# Nanobody substitutions against a Halomonadaceae PBP domain-containing protein

The nanobody covered a mostly charged surface near the C-terminus of its target, a PBP domain-containing protein from Halomonadaceae. There a short helix runs into a loop with both acidic and basic side chains, followed by a more hydrophobic stretch.

Target sequence: MLFCIHAYAENSTSPHDLVLIANPDSRTPMSISRETARAIFAMRQRSLDDSGAAIEVFVLPDASPVHSRFAKQVLGIYPSQLRLAWDRGVYSGTGQAPNQVTNQAQMLDRIANTTNGVGYVEREWVDERVRAIPLR

Starting nanobody (VHH): QVQLVETGGGLVQAGGSLRLSCAASGNIFEDYVMGWFRQAPGKQRELVAAIGLAGHARYADSVKGRFTISRDNTKGSVYLQMNSLKPEDTAVYYCAARDIYRGPGDYGYWGRGTQVTVSS

The two are predicted to dock like this:
Amino acid sequence: MLFCIHAYAENSTSPHDLVLIANPDSRTPMSISRETARAIFAMRQRSLDDSGAAIEVFVLPDASPVHSRFAKQVLGIYPSQLRLAWDRGVYSGTGQAPNQVTNQAQMLDRIANTTNGVGYVEREWVDERVRAIPLR
Amino acid sequence: QVQLVETGGGLVQAGGSLRLSCAASGNIFEDYVMGWFRQAPGKQRELVAAIGLAGHARYADSVKGRFTISRDNTKGSVYLQMNSLKPEDTAVYYCAARDIYRGPGDYGYWGRGTQVTVSS
């Protein structure tokens, strides 16, 4: 596995690369920063703009290798840090956990059917119902 | 420049089969959802089938169970296997590609189309 990391970092898009996805009817910006993505998925940022329209965040299970890669590679944090943030918000009554889906097929289904829904999949999973969001 | 070229259309009797092919010039398949659309005379163009990068397919209700979309990224080709054809399947069929960063319905590349005619 170690030798594959260098190839991915330098030269090509992989079908296994993680991408953010959004419901196409949402007012999702054309791109978002990594810091903004981190705040959204940690459930610290609840809207994409000043209008206050709530984001509906969807995640894979903690045990999912795709979730682990998303947290580490896209958000730059450990999956346990996300879980801790969610649990503390729920326990204290100051926040909510994101919506959990069971797999990438369900992620697409839920995002496609949820206005202001935001989630992630491996690039190869993107289909006609959703839009990918590039990071800037 | 990216071009999409459809082949495999023609005349077929009801109940028959056809296989449409779409060849893409250039290496767009890594970032594109591919779709087949059709347009009958006097009707709006409609999505028939779409296929994501991993080969996950979706179909219009009118063709589910009869049509199969597939893609071969090494050849740069997309296919539509059409079985149990009905006269109402008569249309010009278009291959199209949508960049994953664009919204649904915003297909940026289109073929010129291939006629499919199903006689009763």

Numbering is sequential along each chain, not by an antibody scheme. The nanobody has 120 residues, so every higher number belongs to the target, including the covered segment from Arg123 to Pro134. All structures and effects described here were predicted by computation, not measured. Each variant was compared with the template, the best design up to that point.

## I100Q and Y107K

With I100Q and Y107K together in CDR3, predicted affinity fell. The binder's Ile100 had packed against Arg123, Val126 and Ala132, whereas glutamine kept only the packing and backbone hydrogen bond with Ala132. Tyr107 had just grazed Glu128, and lysine found no steady partner. A polar amide probably replaced the hydrophobic isoleucine poorly, though the two effects could not be separated.

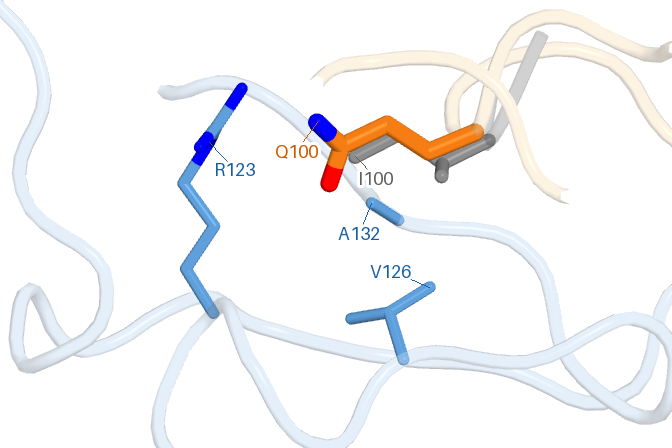
I100Q beside the target's Arg123, Val126 and Ala132, with the old side chain gray, the new one orange and target residues blue. In every panel, a dashed line is a polar contact in that particular model; the description keeps to bonds found in a majority of the models.

## V33Y and L53N

Pairing V33Y in CDR1 with L53N in CDR2 left the nanobody far less likely to bind, by the model. Its Val33 had rested on Asp127 and Glu128, and its Leu53 on Arg123 and Glu124, with a backbone hydrogen bond to the latter. The variant could not be placed reliably on the target, so its contacts were unknown.

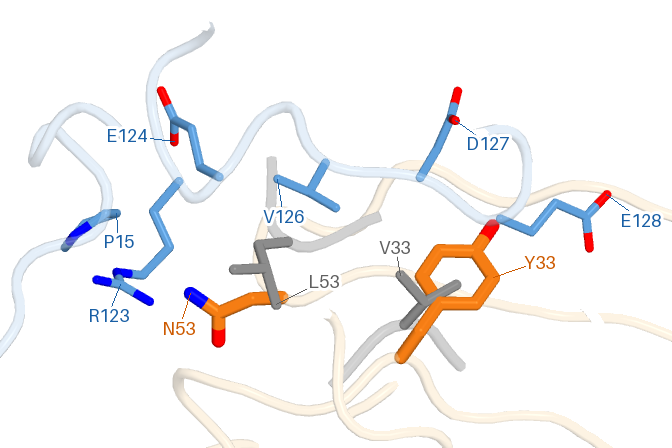
V33Y and L53N near the target's Arg123, Glu124, Asp127 and Glu128.

## V33Y

V33Y alone also lowered predicted affinity sharply. The binding geometry was again uncertain, perhaps because a tyrosine ring could not fit where valine had met Asp127 and Glu128. This substitution was enough to explain the preceding result, leaving the effect of L53N unresolved.

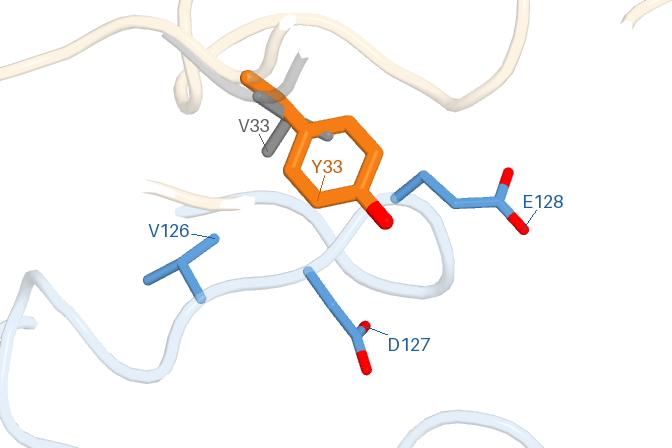
V33Y with the target's Val126, Asp127 and Glu128.

## D31E

D31E, in CDR1, left predicted affinity about the same. The binder's Asp31 had formed a salt bridge with Arg123, while the longer glutamate made no persistent contact. That bridge apparently contributed little.

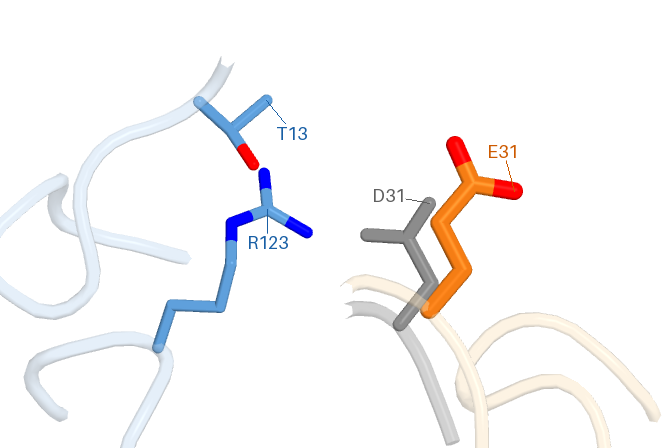
D31E near the target's Thr13 and Arg123.

## V33W

V33W was expected to hurt binding. As with tyrosine, no dependable arrangement of the complex emerged, which suggested too little room for an aromatic ring against Asp127 and Glu128. Size alone did not explain why the larger tryptophan cost less.

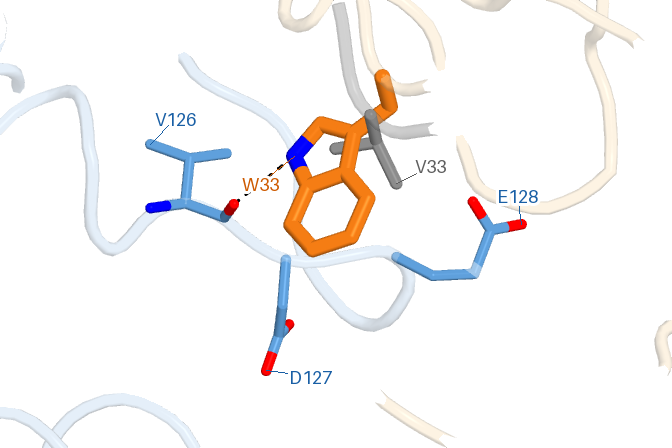
V33W beside the target's Val126, Asp127 and Glu128.

## R58S and Y101W

Combining R58S in CDR2 with Y101W in CDR3 had little net effect on the modelled interface. The binder's Arg58 had packed on Glu128 and Arg129, forming a salt bridge with the first but sitting near the like charge of the second; serine only brushed Glu128. Tryptophan lost Tyr101's hydrogen bond to Arg123, kept its packing on Ala132, Ile133 and Pro134, and reached the target's Val19. Both changes may have been neutral, or they may have cancelled.

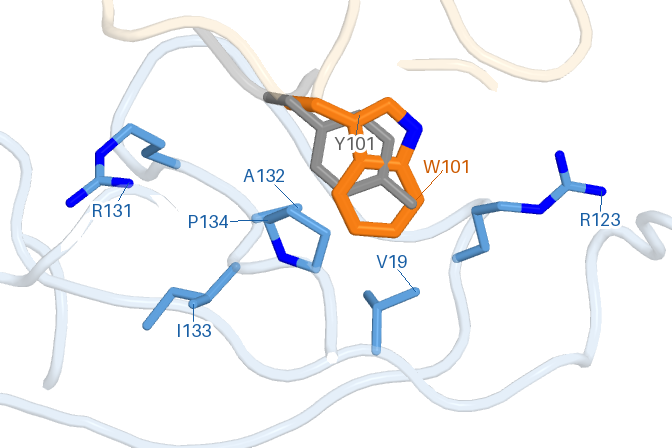
Y101W with the target's Val19, Arg123, Ala132, Ile133 and Pro134.

## V33P

Predicted affinity held steady with V33P. Proline packed on Asp127 and Glu128 as valine had, consistent with a site suited to compact side chains. Elsewhere, the binder's Leu53 gained contacts with Val126, while its Arg98 lost a hydrogen bond to Asp127 and its Tyr101 lost touch with Ile133.

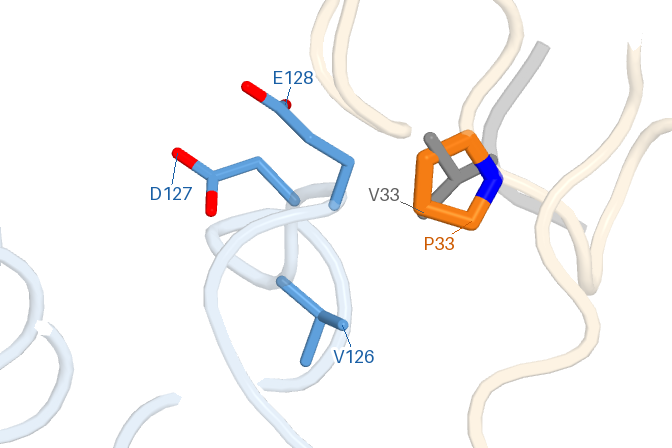
V33P against the target's Val126, Asp127 and Glu128.

## H56W and Y101I

H56W in CDR2 and Y101I in CDR3 together made binding much less likely, by the model. The binder's His56 had lain against Trp125, and its Tyr101 across Ala132 to Pro134. The new complex was too uncertain to interpret. Added bulk at 56, loss of the ring at 101, or both could have been responsible.

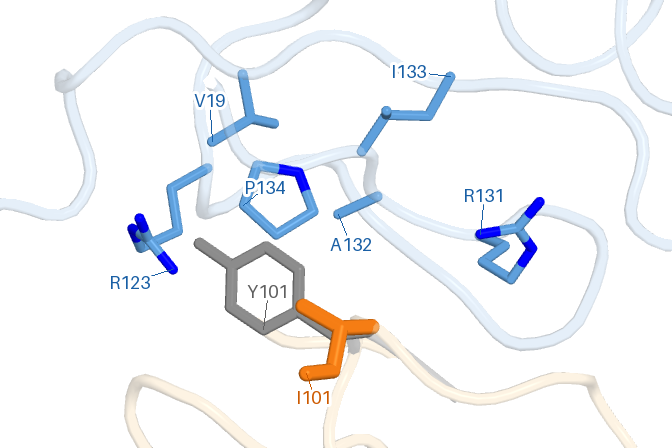
Y101I near the target's Arg123, Ala132, Ile133 and Pro134.

## Y101R

The modelled interface deteriorated with Y101R. Of tyrosine's three packing partners, arginine retained only Pro134, and the hydrogen bond to Arg123 gave way to a close approach of two positive charges. Lost hydrophobic contact and repulsion probably both contributed.

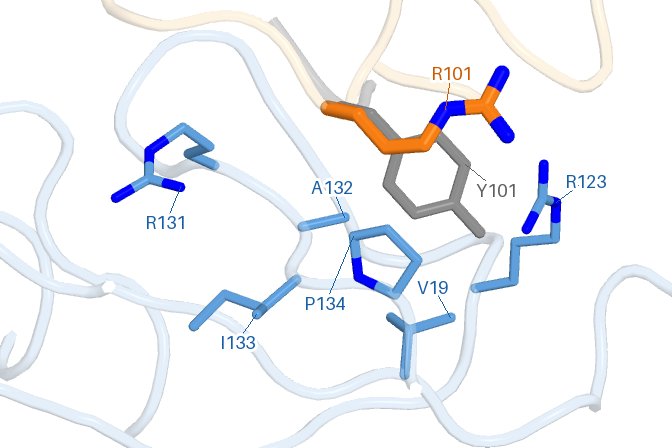
Y101R beside the target's Arg123, Ala132, Ile133 and Pro134.

## A54D

Predicted affinity was lower with A54D in CDR2. Aspartate kept alanine's packing and backbone hydrogen bond with Glu124, but set one acidic residue beside another, a plausible penalty. The binder's His56 also lost its contact with Trp125, and a new hydrogen bond from its Glu30 backbone to Arg123 evidently did not compensate.

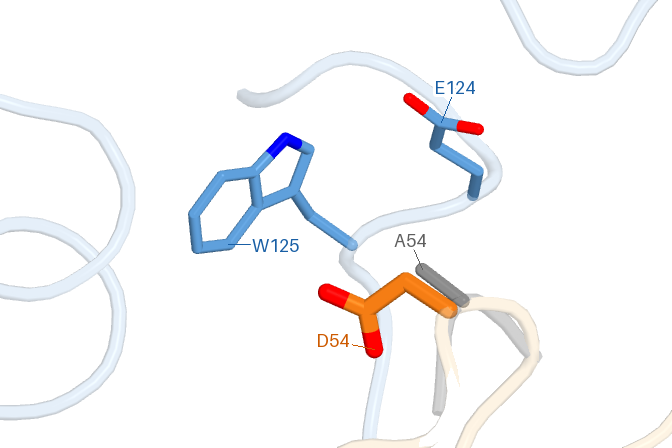
A54D next to the target's Glu124 and Trp125.

## R58I

R58I raised predicted affinity and became the template. Isoleucine packed on Glu128 and Arg129 as arginine had, without either the salt bridge to Glu128 or the like charge beside Arg129. Removing that repulsion seemed to outweigh losing the bridge. The earlier serine had also removed the charge, but had given up the packing.

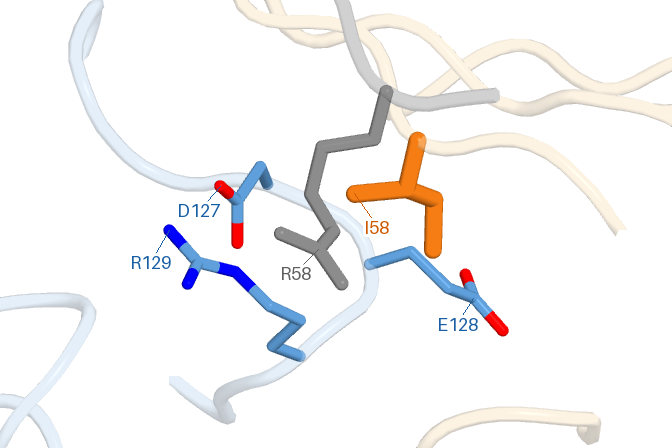
R58I with the target's Asp127, Glu128 and Arg129.

## I100V

With I100V, the nanobody was less likely to bind, by the model. Valine preserved the backbone hydrogen bond to Ala132 but packed only on Val126, losing Arg123 and Ala132. One carbon shorter, it probably left the site underfilled.

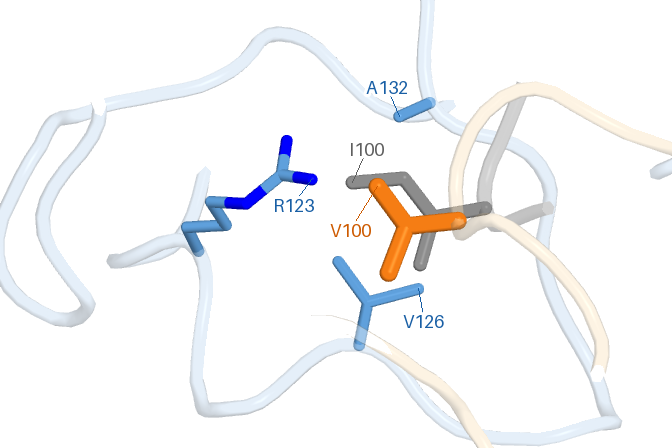
I100V among the target's Arg123, Val126 and Ala132.

## Y107H

Y107H made no appreciable difference to predicted affinity. In this template, the binder's Tyr107 both packed on Glu128 and hydrogen-bonded to it. Histidine kept the hydrogen bond, and the binder's Arg98 picked up packing on Glu128, so either polar ring appeared adequate.

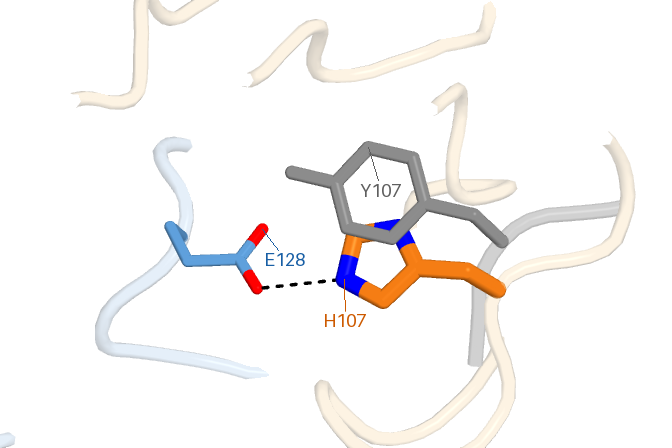
Y107H beside the target's Glu128.

## I100Y

Predicted affinity fell with I100Y. Tyrosine touched the same residues as isoleucine, Arg123, Val126 and Ala132, and kept the backbone hydrogen bond. The contacts therefore did not explain the loss, although a flat ring may have fitted less snugly than a branched chain.

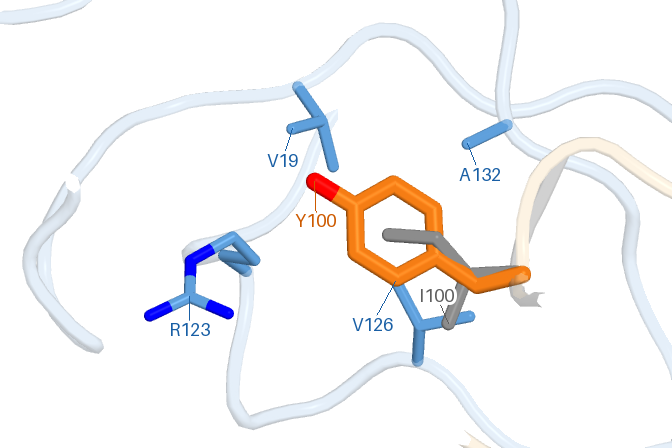
I100Y with the target's Val19, Arg123, Val126 and Ala132.

## G52S

The modelled interface improved with G52S in CDR2, which joined R58I in the template. Glycine had made only glancing contact with Val126 and Asp127, whereas serine packed on Trp125 and Asp127. Its small, polar side chain probably filled a gap beside this partly acidic surface.

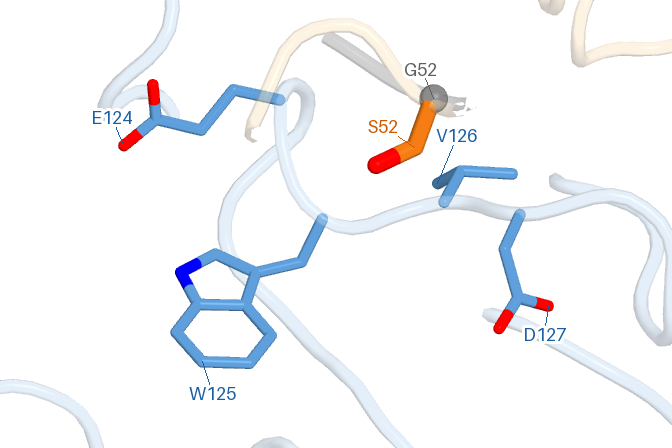
G52S near the target's Glu124, Trp125, Val126 and Asp127.

## P104H

P104H, in CDR3, was expected to hurt. Proline had packed on the target's Pro24, Glu128 and Arg129, and histidine reached only Pro24. Proline also restricts the backbone, so the substitution may have loosened the loop as well as removing contacts.

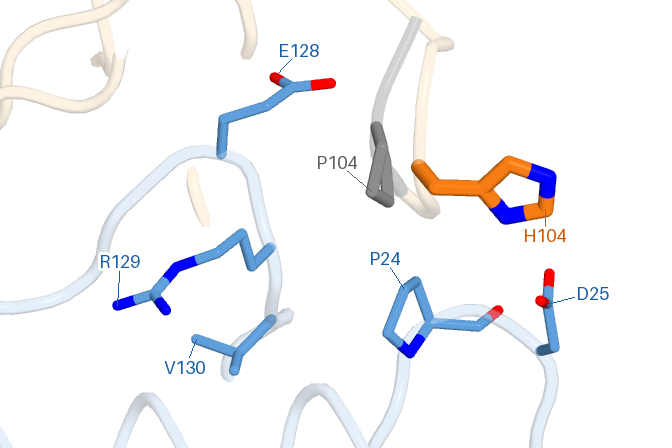
P104H with the target's Pro24, Glu128 and Arg129.

## Y101E

Predicted affinity dropped steeply with Y101E. Like arginine before it, glutamate kept Pro134 but lost Ala132 and Ile133, and it formed no salt bridge with Arg123. Since charges of both signs fared poorly, this patch seemed to call for a broad, largely nonpolar side chain.

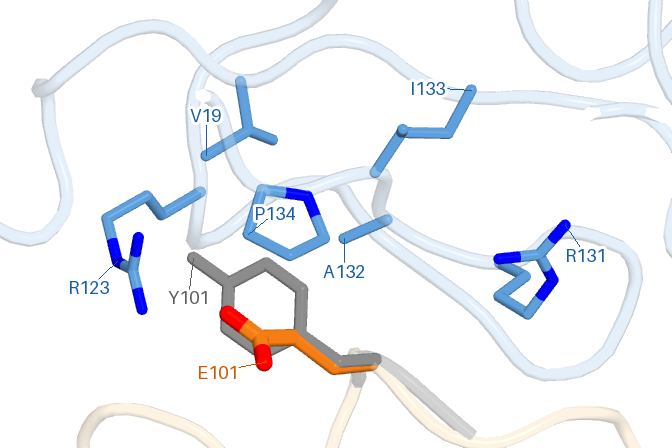
Y101E beside the target's Arg123, Ala132, Ile133 and Pro134.

## A54G and G103R

A54G in CDR2 and G103R in CDR3 together gave higher predicted affinity, and both were carried forward. Glycine at 54 kept the backbone hydrogen bond to Glu124 but shed alanine's packing on Glu124 and Trp125. Gly103 had scarcely reached Arg131; arginine hydrogen-bonded to the backbone of the target's Pro24, despite lying near Arg131's like charge.

The binder also gained contacts from Glu30 to Arg123, from Leu53 to the target's Pro15, and from Ile58 to Asp127. The new hydrogen bond or a resettling of CDR2 could have helped, but neither substitution was tested alone.

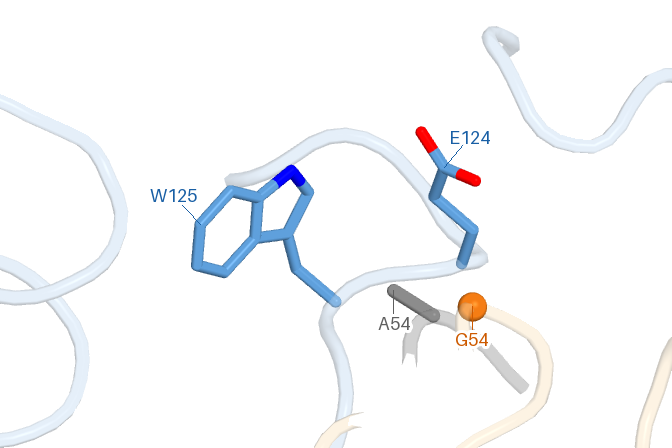
A54G next to the target's Glu124 and Trp125.

## The resulting nanobody

The best design carried G52S, A54G, R58I and G103R. Its predicted affinity was far higher than that of the starting nanobody, and its interface was modelled with confidence.

Final sequence: QVQLVETGGGLVQAGGSLRLSCAASGNIFEDYVMGWFRQAPGKQRELVAAISLGGHAIYADSVKGRFTISRDNTKGSVYLQMNSLKPEDTAVYYCAARDIYRRPGDYGYWGRGTQVTVSS

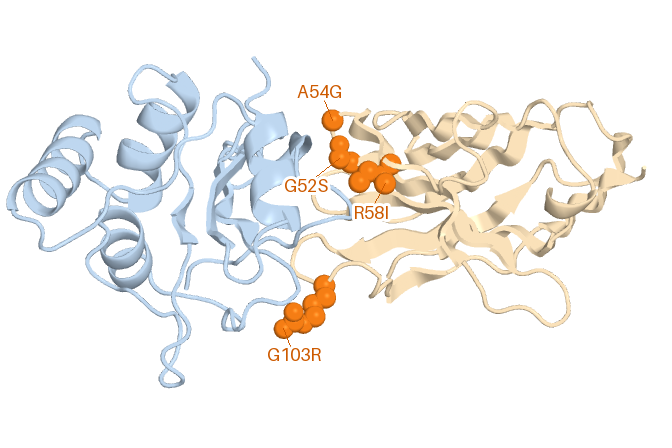
The whole final complex, with the target pale blue, the binder pale orange and side chains that differ from the start as orange spheres.

## What the predictions favored at this surface

In CDR3, the predictions favored isoleucine at binder position 100, against Arg123, Val126 and Ala132, and an aromatic ring at 101, across Ala132 to Pro134. Proline suited 104, between the target's Pro24 and Glu128, while tyrosine or histidine at 107 supplied a hydrogen bond to Glu128. The binder's Arg98, never varied, bonded to the target loop from Asp127 to Val130.

In CDR1 and CDR2, they favored valine or proline at 33, serine at 52, and an uncharged side chain at 58 large enough to pack against Arg129. Glycine at 54 and arginine at 103 were supported only as a pair.

The predictions argued against aromatic rings at 33, aspartate at 54, a smaller or aromatic residue at 100, charge at 101 and histidine at 104. Although the surface was highly charged, the salt bridges from binder positions 31 and 58 appeared dispensable, and close packing seemed to matter more.